The target is molybdenum cofactor biosynthesis protein MoaD from Betaproteobacteria.

Target sequence: MLQIHYMAKLREELDVSNERIDWAGGTVDELLNVLRGRGEPWQSTLSPANVYKVAVNQEIVHDFQAQVAPDAEVAILPPVTGG

Starting minibinder sequence: PGPAEIEQRKKDLVQFGEVEAGIEKAKKILKALSLKSPIQDWKKLSSFIDSLIEDADYLSYVLKDLKPEADQMYLILIQYQIKAIAAIQELAAQ

Predicted starting complex, target first:
């Protein structure tokens, strides 16, 4: 199963710290779309208009077409605030 | 760069040092706590780590020349937070 950790304000906005999901594999973008498909608050909190920071297996992923294995450990972090 | 930008960079560099010190503090607390420790101590650590994650993320954005270092602090803090949250969940289940 895929392990997902929600960091910082995402934990509060989603009211969940972490979860395990059945995941057959796919890209970071595909994973985010699965989560968004749950509806609110997921769709708004993980809006595709924002740039999130994602770590897969303790590495920051710069290309959201990167593959996420079915048993990966993923951390999703809120978008950078700045001017 | 203008005077406001120079002053902001000075503040950001101070904050960078504070995050470095915060990581060492969080590491020491992680080593000292156990599943025999009060859940409140773990929650306090988790809140502290959250603040450091936010600061490291901001610094990674604004200090372009120190982005690799800020990103590494960010990854370390993520691992610390995963451990702290796991402990909180374990203690809450008892």

All structures and binding effects described here were predicted by computation, and none was measured.

The first variant, I82L in binder helix 3, ranked far worse than the starting design. The isoleucine had rested against target H5 and M7, whereas with leucine the binder could not be placed reliably on the target. The two side chains are equally large and similarly hydrophobic but branch at different carbons, so shape may have mattered against these strand residues.

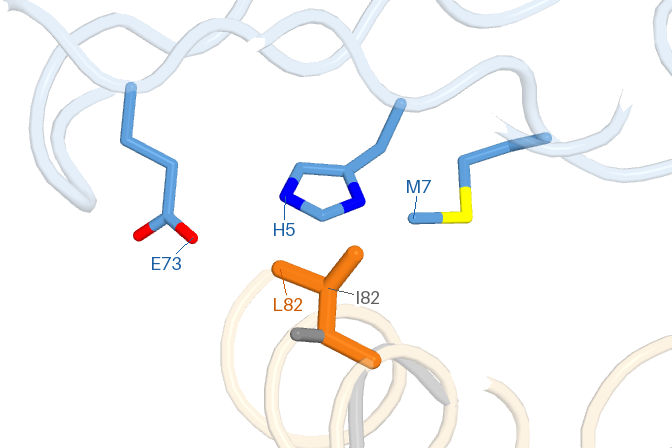
Binder I82L is overlaid on the earlier design's pose, with the old side chain in gray, the new one in orange, and target H5, M7 and E73 in blue. These views use one predicted model apiece and draw its polar contacts as dashes; only those that persist from model to model count as bonds in the text.

E54D, in binder helix 2, ranked worse. The glutamate had only grazed target A8, and the shorter aspartate kept no consistent contact. Elsewhere, binder I78 lost its packing against target M7. Since the charge was unchanged, the cost may have come from reduced reach or from aspartate's lower tendency to form a helix.

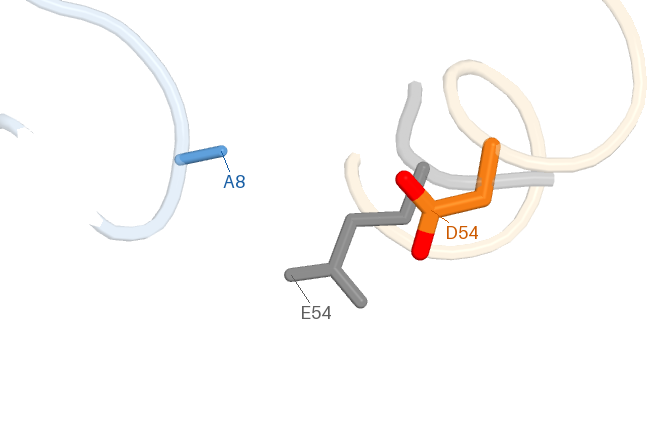
Binder E54D is shown beside target A8.

With I78K in helix 3, the design ranked far worse. Binder I78 had lain against target M7 and L77, both nonpolar strand residues, and the lysine variant had no dependable binding pose. A likely reason is that a charged group would have to give up its surrounding water to sit on this hydrophobic surface.

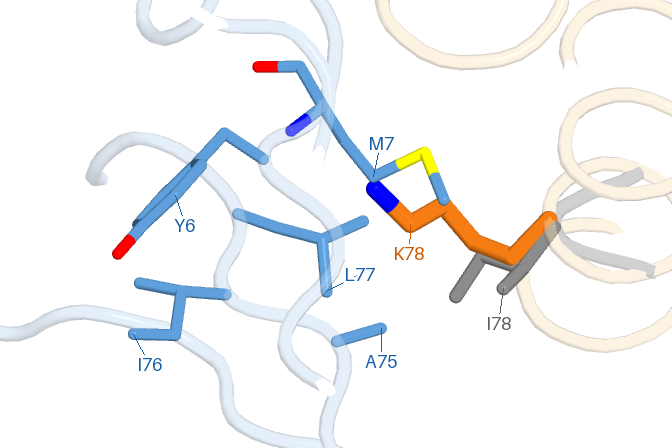
Binder I78K is overlaid on the earlier pose near target M7, A75 and L77.

The helix 2 substitution S46E ranked far worse. The serine had made only glancing contact with target R11, and with glutamate the modelled complex became uncertain. An acid near an arginine might look attractive on paper, and the original contact did not explain so large a loss.

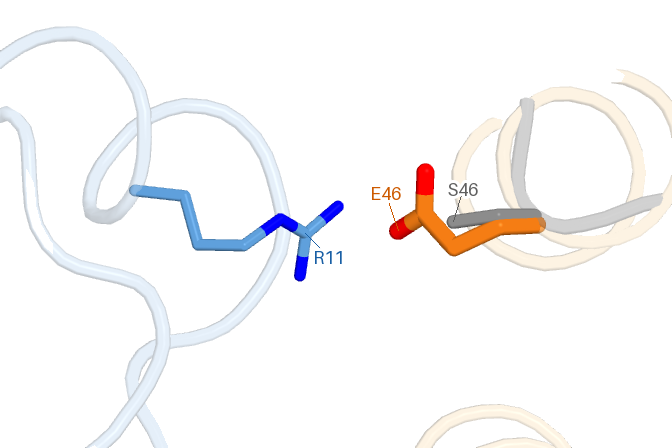
Binder S46E is placed on the earlier pose next to target R11.

Y61F, also in helix 2, ranked about the same as the starting design and was not kept. Tyrosine had packed against target V80, and phenylalanine held that contact while also reaching target G82. The aromatic ring appeared sufficient for this part of the target's C-terminal tail, with little contribution from the hydroxyl.

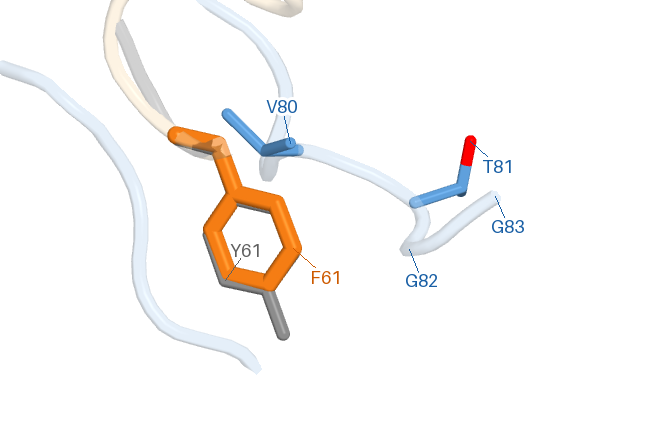
Binder Y61F is shown with target V80, T81, G82 and G83.

D57V in helix 2 ranked far better and became the current lead. The aspartate had formed a salt bridge with target K53 and touched target V80, while valine packed against K53 instead. Binder E54 also settled against target A8, although binder I82 lost contact with target M7.

Giving up a salt bridge can pay because a charge entering an interface must shed water, and its partner does not always repay that cost. Valine plausibly avoided this penalty while matching the hydrocarbon portion of the lysine side chain.

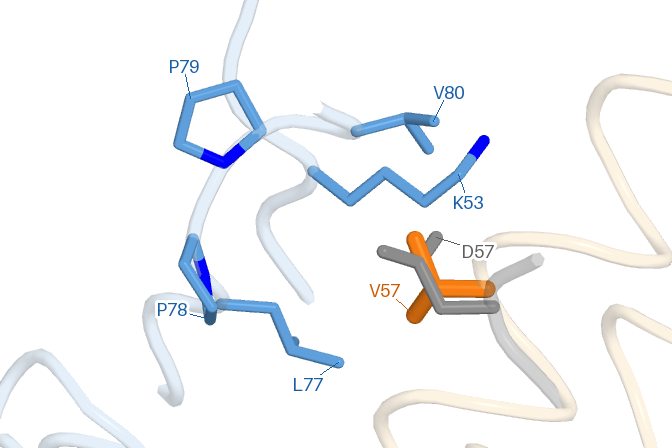
Binder D57V is shown among target K53, L77, P78, P79 and V80.

Added to D57V, the helix 3 substitution K67E ranked better, making D57V/K67E the current lead. Binder K67 had held a positive charge close to target K53, and glutamate turned that repulsion into a salt bridge, the simplest explanation for the gain. Binder D71 also paired with target K53, as it had in the starting design.

Other contacts shifted too. Binder V57 moved its packing from target K53 to L77, binder D50 came near the like charge of target E12, and binder Q79 and Q89 lost their respective hydrogen bonds to target Q58 and N18.

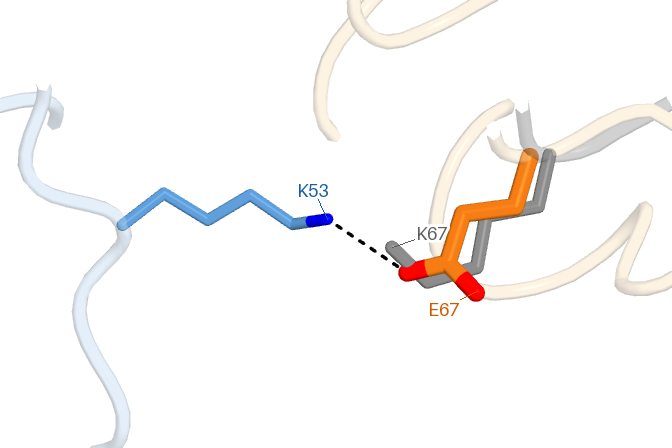
Binder K67E is shown next to target K53.

L75A in helix 3 ranked worse than the current lead. Leucine had covered target Q58 and I60, but alanine scarcely reached Q58. Binder D71 exchanged its salt bridge with target K53 for a hydrogen bond to target H62, binder I53 met target L77, and binder D50 no longer sat near target E12. These adjustments apparently could not make up for the missing nonpolar bulk and the lost ion pair.

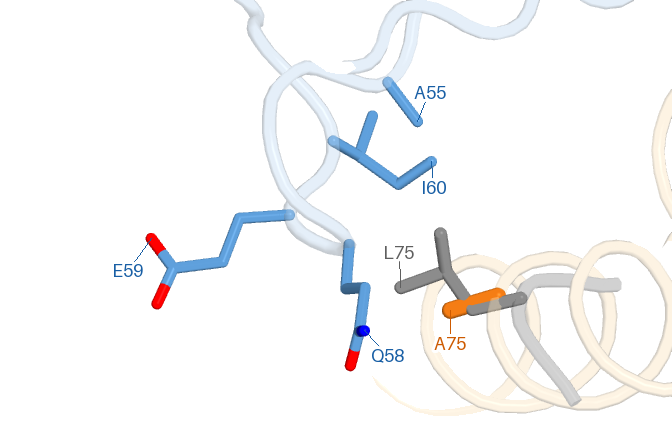
Binder L75A is shown with target A55, Q58, E59 and I60.

The variant carrying E67F ranked worse. Phenylalanine gave up the salt bridge to target K53 and found no lasting contact of its own. Along the same helix, binder L75 picked up target E59 while binder Q79 lost target Q58. The result suggested that glutamate at position 67 did more than remove a repulsive lysine, and that its negative charge was useful in itself.

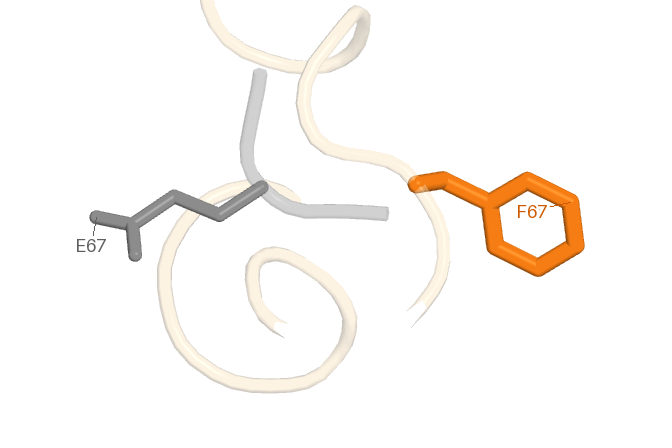
Binder E67F is shown with the old binder overlaid on the new pose.

I82S ranked far worse. In the current lead, binder I82 packed against target H5, which the small, polar serine only brushed. Losing nonpolar cover over the histidine was the probable cost, although the earlier leucine variant indicated that hydrophobicity alone was not enough here.

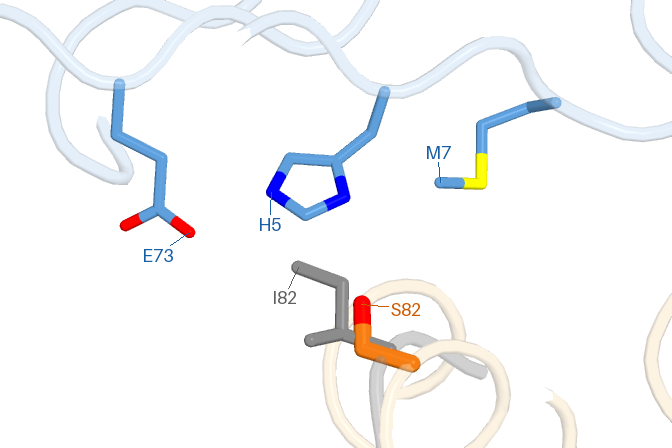
Binder I82S is shown near target H5, M7 and E73.

Placing Q81Y in helix 3 gave a design that ranked far worse. Glutamine had rested on target M7. Tyrosine packed against target Y6, M7 and R11 and formed hydrogen bonds to R11 and the Y6 backbone. Binder I53 also gained target L77 and P78, and binder L75 gained target E59, while binder Q79 lost target Q58. The richer contacts did not explain the outcome, though fitting the large ring may have introduced strain.

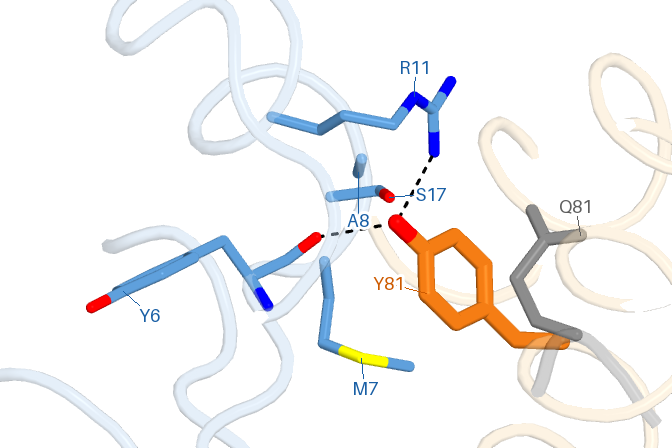
Binder Q81Y is shown with target Y6, M7, A8 and R11.

S60K, in helix 2, ranked far worse. The serine had lain just within reach of target K53, and no trustworthy pose emerged for the lysine variant. A long, positive side chain here may have repelled K53 or crowded its salt bridges with binder E67 and D71.

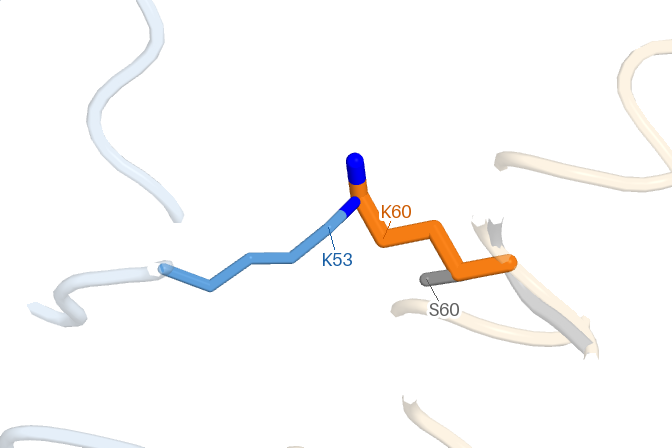
Binder S60K is overlaid on the earlier pose beside target K53.

The I78Y variant ranked far worse. Isoleucine had fitted against target M7, A75 and L77. Tyrosine retained M7 and A75 but left L77, extending to target H5 and Q58 and hydrogen bonding to target E73. Binder Q79 also regained its hydrogen bond to target Q58. Taken with I78K, this suggested that the site preferred a compact aliphatic side chain, for which extra polar contacts were a poor replacement.

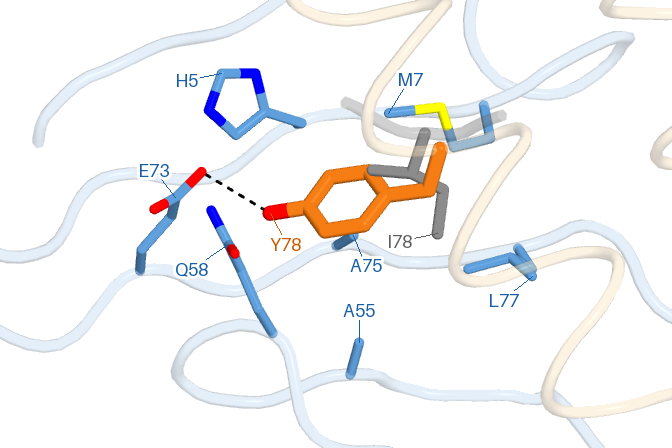
Binder I78Y is shown among target H5, M7, Q58, E73, A75 and L77.

With I82K, the design ranked worse. Lysine preserved the packing against target H5 and added a salt bridge to target E73. Its long hydrocarbon stem and ion pair may explain why the loss was milder than with serine, but the less flexible isoleucine still appeared to fit better.

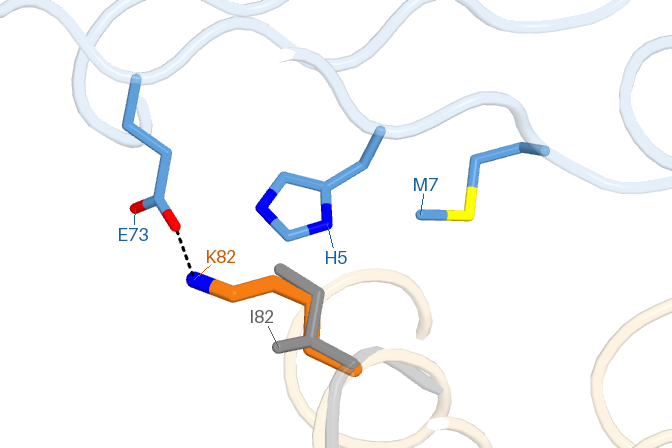
Binder I82K is shown with target H5, M7 and E73.

Q89E, toward the end of helix 3, left the ranking essentially unchanged and was not carried forward. Glutamine had only skimmed target S17 and N18, whereas glutamate formed a hydrogen bond to N18. At the edge of an interface, water competes well for such partners, which may be why the bond brought no clear benefit.

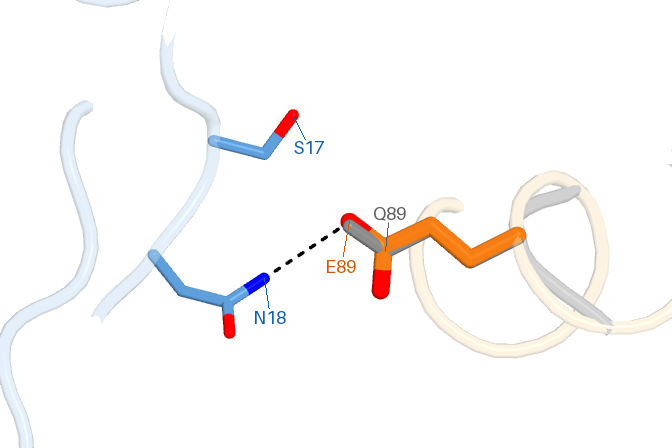
Binder Q89E is shown beside target S17 and N18.

Y74L in helix 3 ranked better, and the current lead became D57V/K67E/Y74L. Tyrosine had contacted target K53, I60 and L77, of which leucine kept only L77. Around it, binder I53 gained packing with target P78, binder D71 a hydrogen bond to target H62, and binder L75 contact with target E59, while binder V57 lost target L77. The smaller side chain may have let neighbouring residues settle more comfortably, even though it touched less of the target itself.

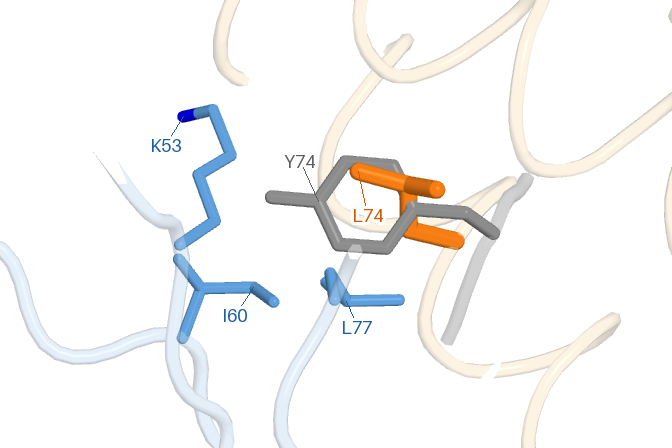
Binder Y74L is shown with target K53, I60 and L77.

F48Y in helix 2 ranked about level with the current lead, so phenylalanine stayed. Neither ring made a persistent contact with the target. The added hydroxyl seemed to be tolerated, but it had no evident way to contribute to the interface.

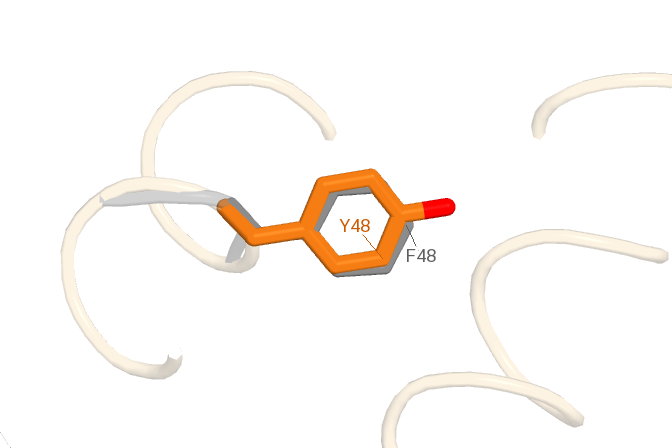
The old and new side chains of binder F48Y are shown.

The helix 2 substitution Y58E made little difference to the ranking and was not retained. Tyrosine had lain against target G82 and G83, while glutamate only lightly touched target V80. Terminal glycines are often mobile and offer little surface, so packing against them may have been worth little.

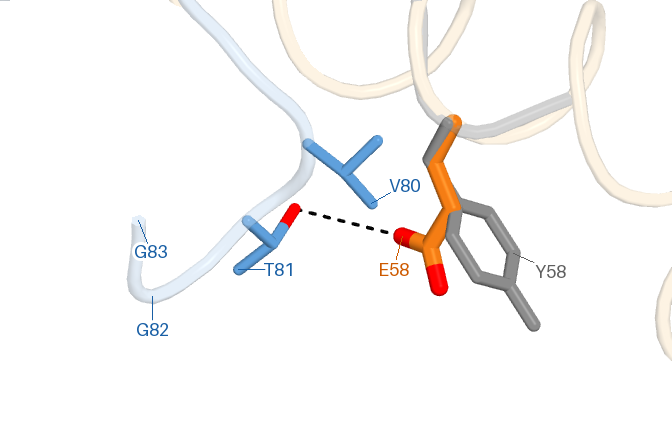
Binder Y58E is shown near target V80, T81, G82 and G83.

D50W in helix 2 ranked far worse. Despite lying near target E12, the aspartate had formed a salt bridge with target R11, packed against target A8 and hydrogen bonded to its backbone. Tryptophan replaced these polar interactions with packing against target M7, A8, L77 and P78.

Binder I53 lost target M7 and P78, and binder E54 lost target A8. In exchange, binder V57 packed against target K53, binder S60 hydrogen bonded to it, and binder L74 reached target I60. The large ring seemed to take over surface that its neighbours had already covered, while sacrificing a well-matched polar anchor.

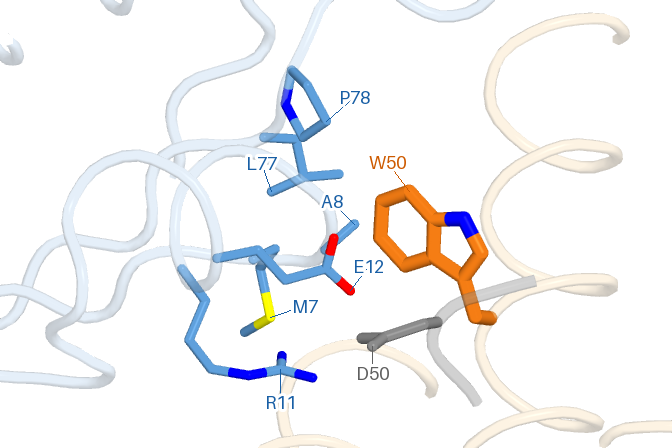
Binder D50W is shown among target M7, A8, R11, E12, L77 and P78.

The best design overall was D57V/K67E/Y74L, which ranked far better than the starting design and had a confidently predicted interface.

Final sequence: PGPAEIEQRKKDLVQFGEVEAGIEKAKKILKALSLKSPIQDWKKLSSFIDSLIEDAVYLSYVLKDLEPEADQMLLILIQYQIKAIAAIQELAAQ

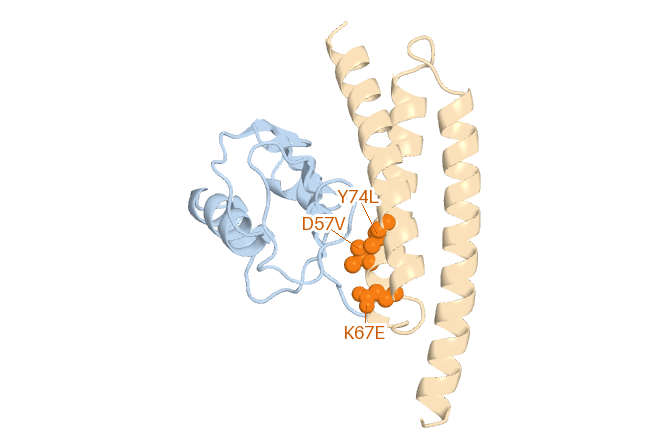
The whole final complex is shown with the target in pale blue, the binder in pale orange, and the side chains changed by D57V/K67E/Y74L as orange spheres.

Against this target, the predictions favored medium-sized aliphatic side chains over the strands. Binder I78 covered target M7, A75 and L77, binder I82 met target H5, and binder L75 lay across target Q58 to I60. Isoleucine outranked every alternative tried at binder positions 78 and 82, while leucine outranked tyrosine at 74 and alanine at 75. On helix 2, valine was strongly preferred to aspartate at 57, and it lay against target V80 in the final model.

Around this core, the predictions favored carefully placed acids: binder E67 and D71 paired with target K53, and binder D50 engaged target R11 and the A8 backbone. The role of D71, like that of binder I53 against target M7 and P78, rested on modelled contacts alone, since neither was varied. Binder positions 48, 58, 61 and 89 tolerated the substitutions tried.

The changes to avoid, according to the predictions, were positive charge near target K53, lysine in the hydrophobic core, and large aromatic rings at binder positions 50, 78 and 81, even when they added contacts. Serine was better left at binder positions 46 and 60, and glutamate at 54.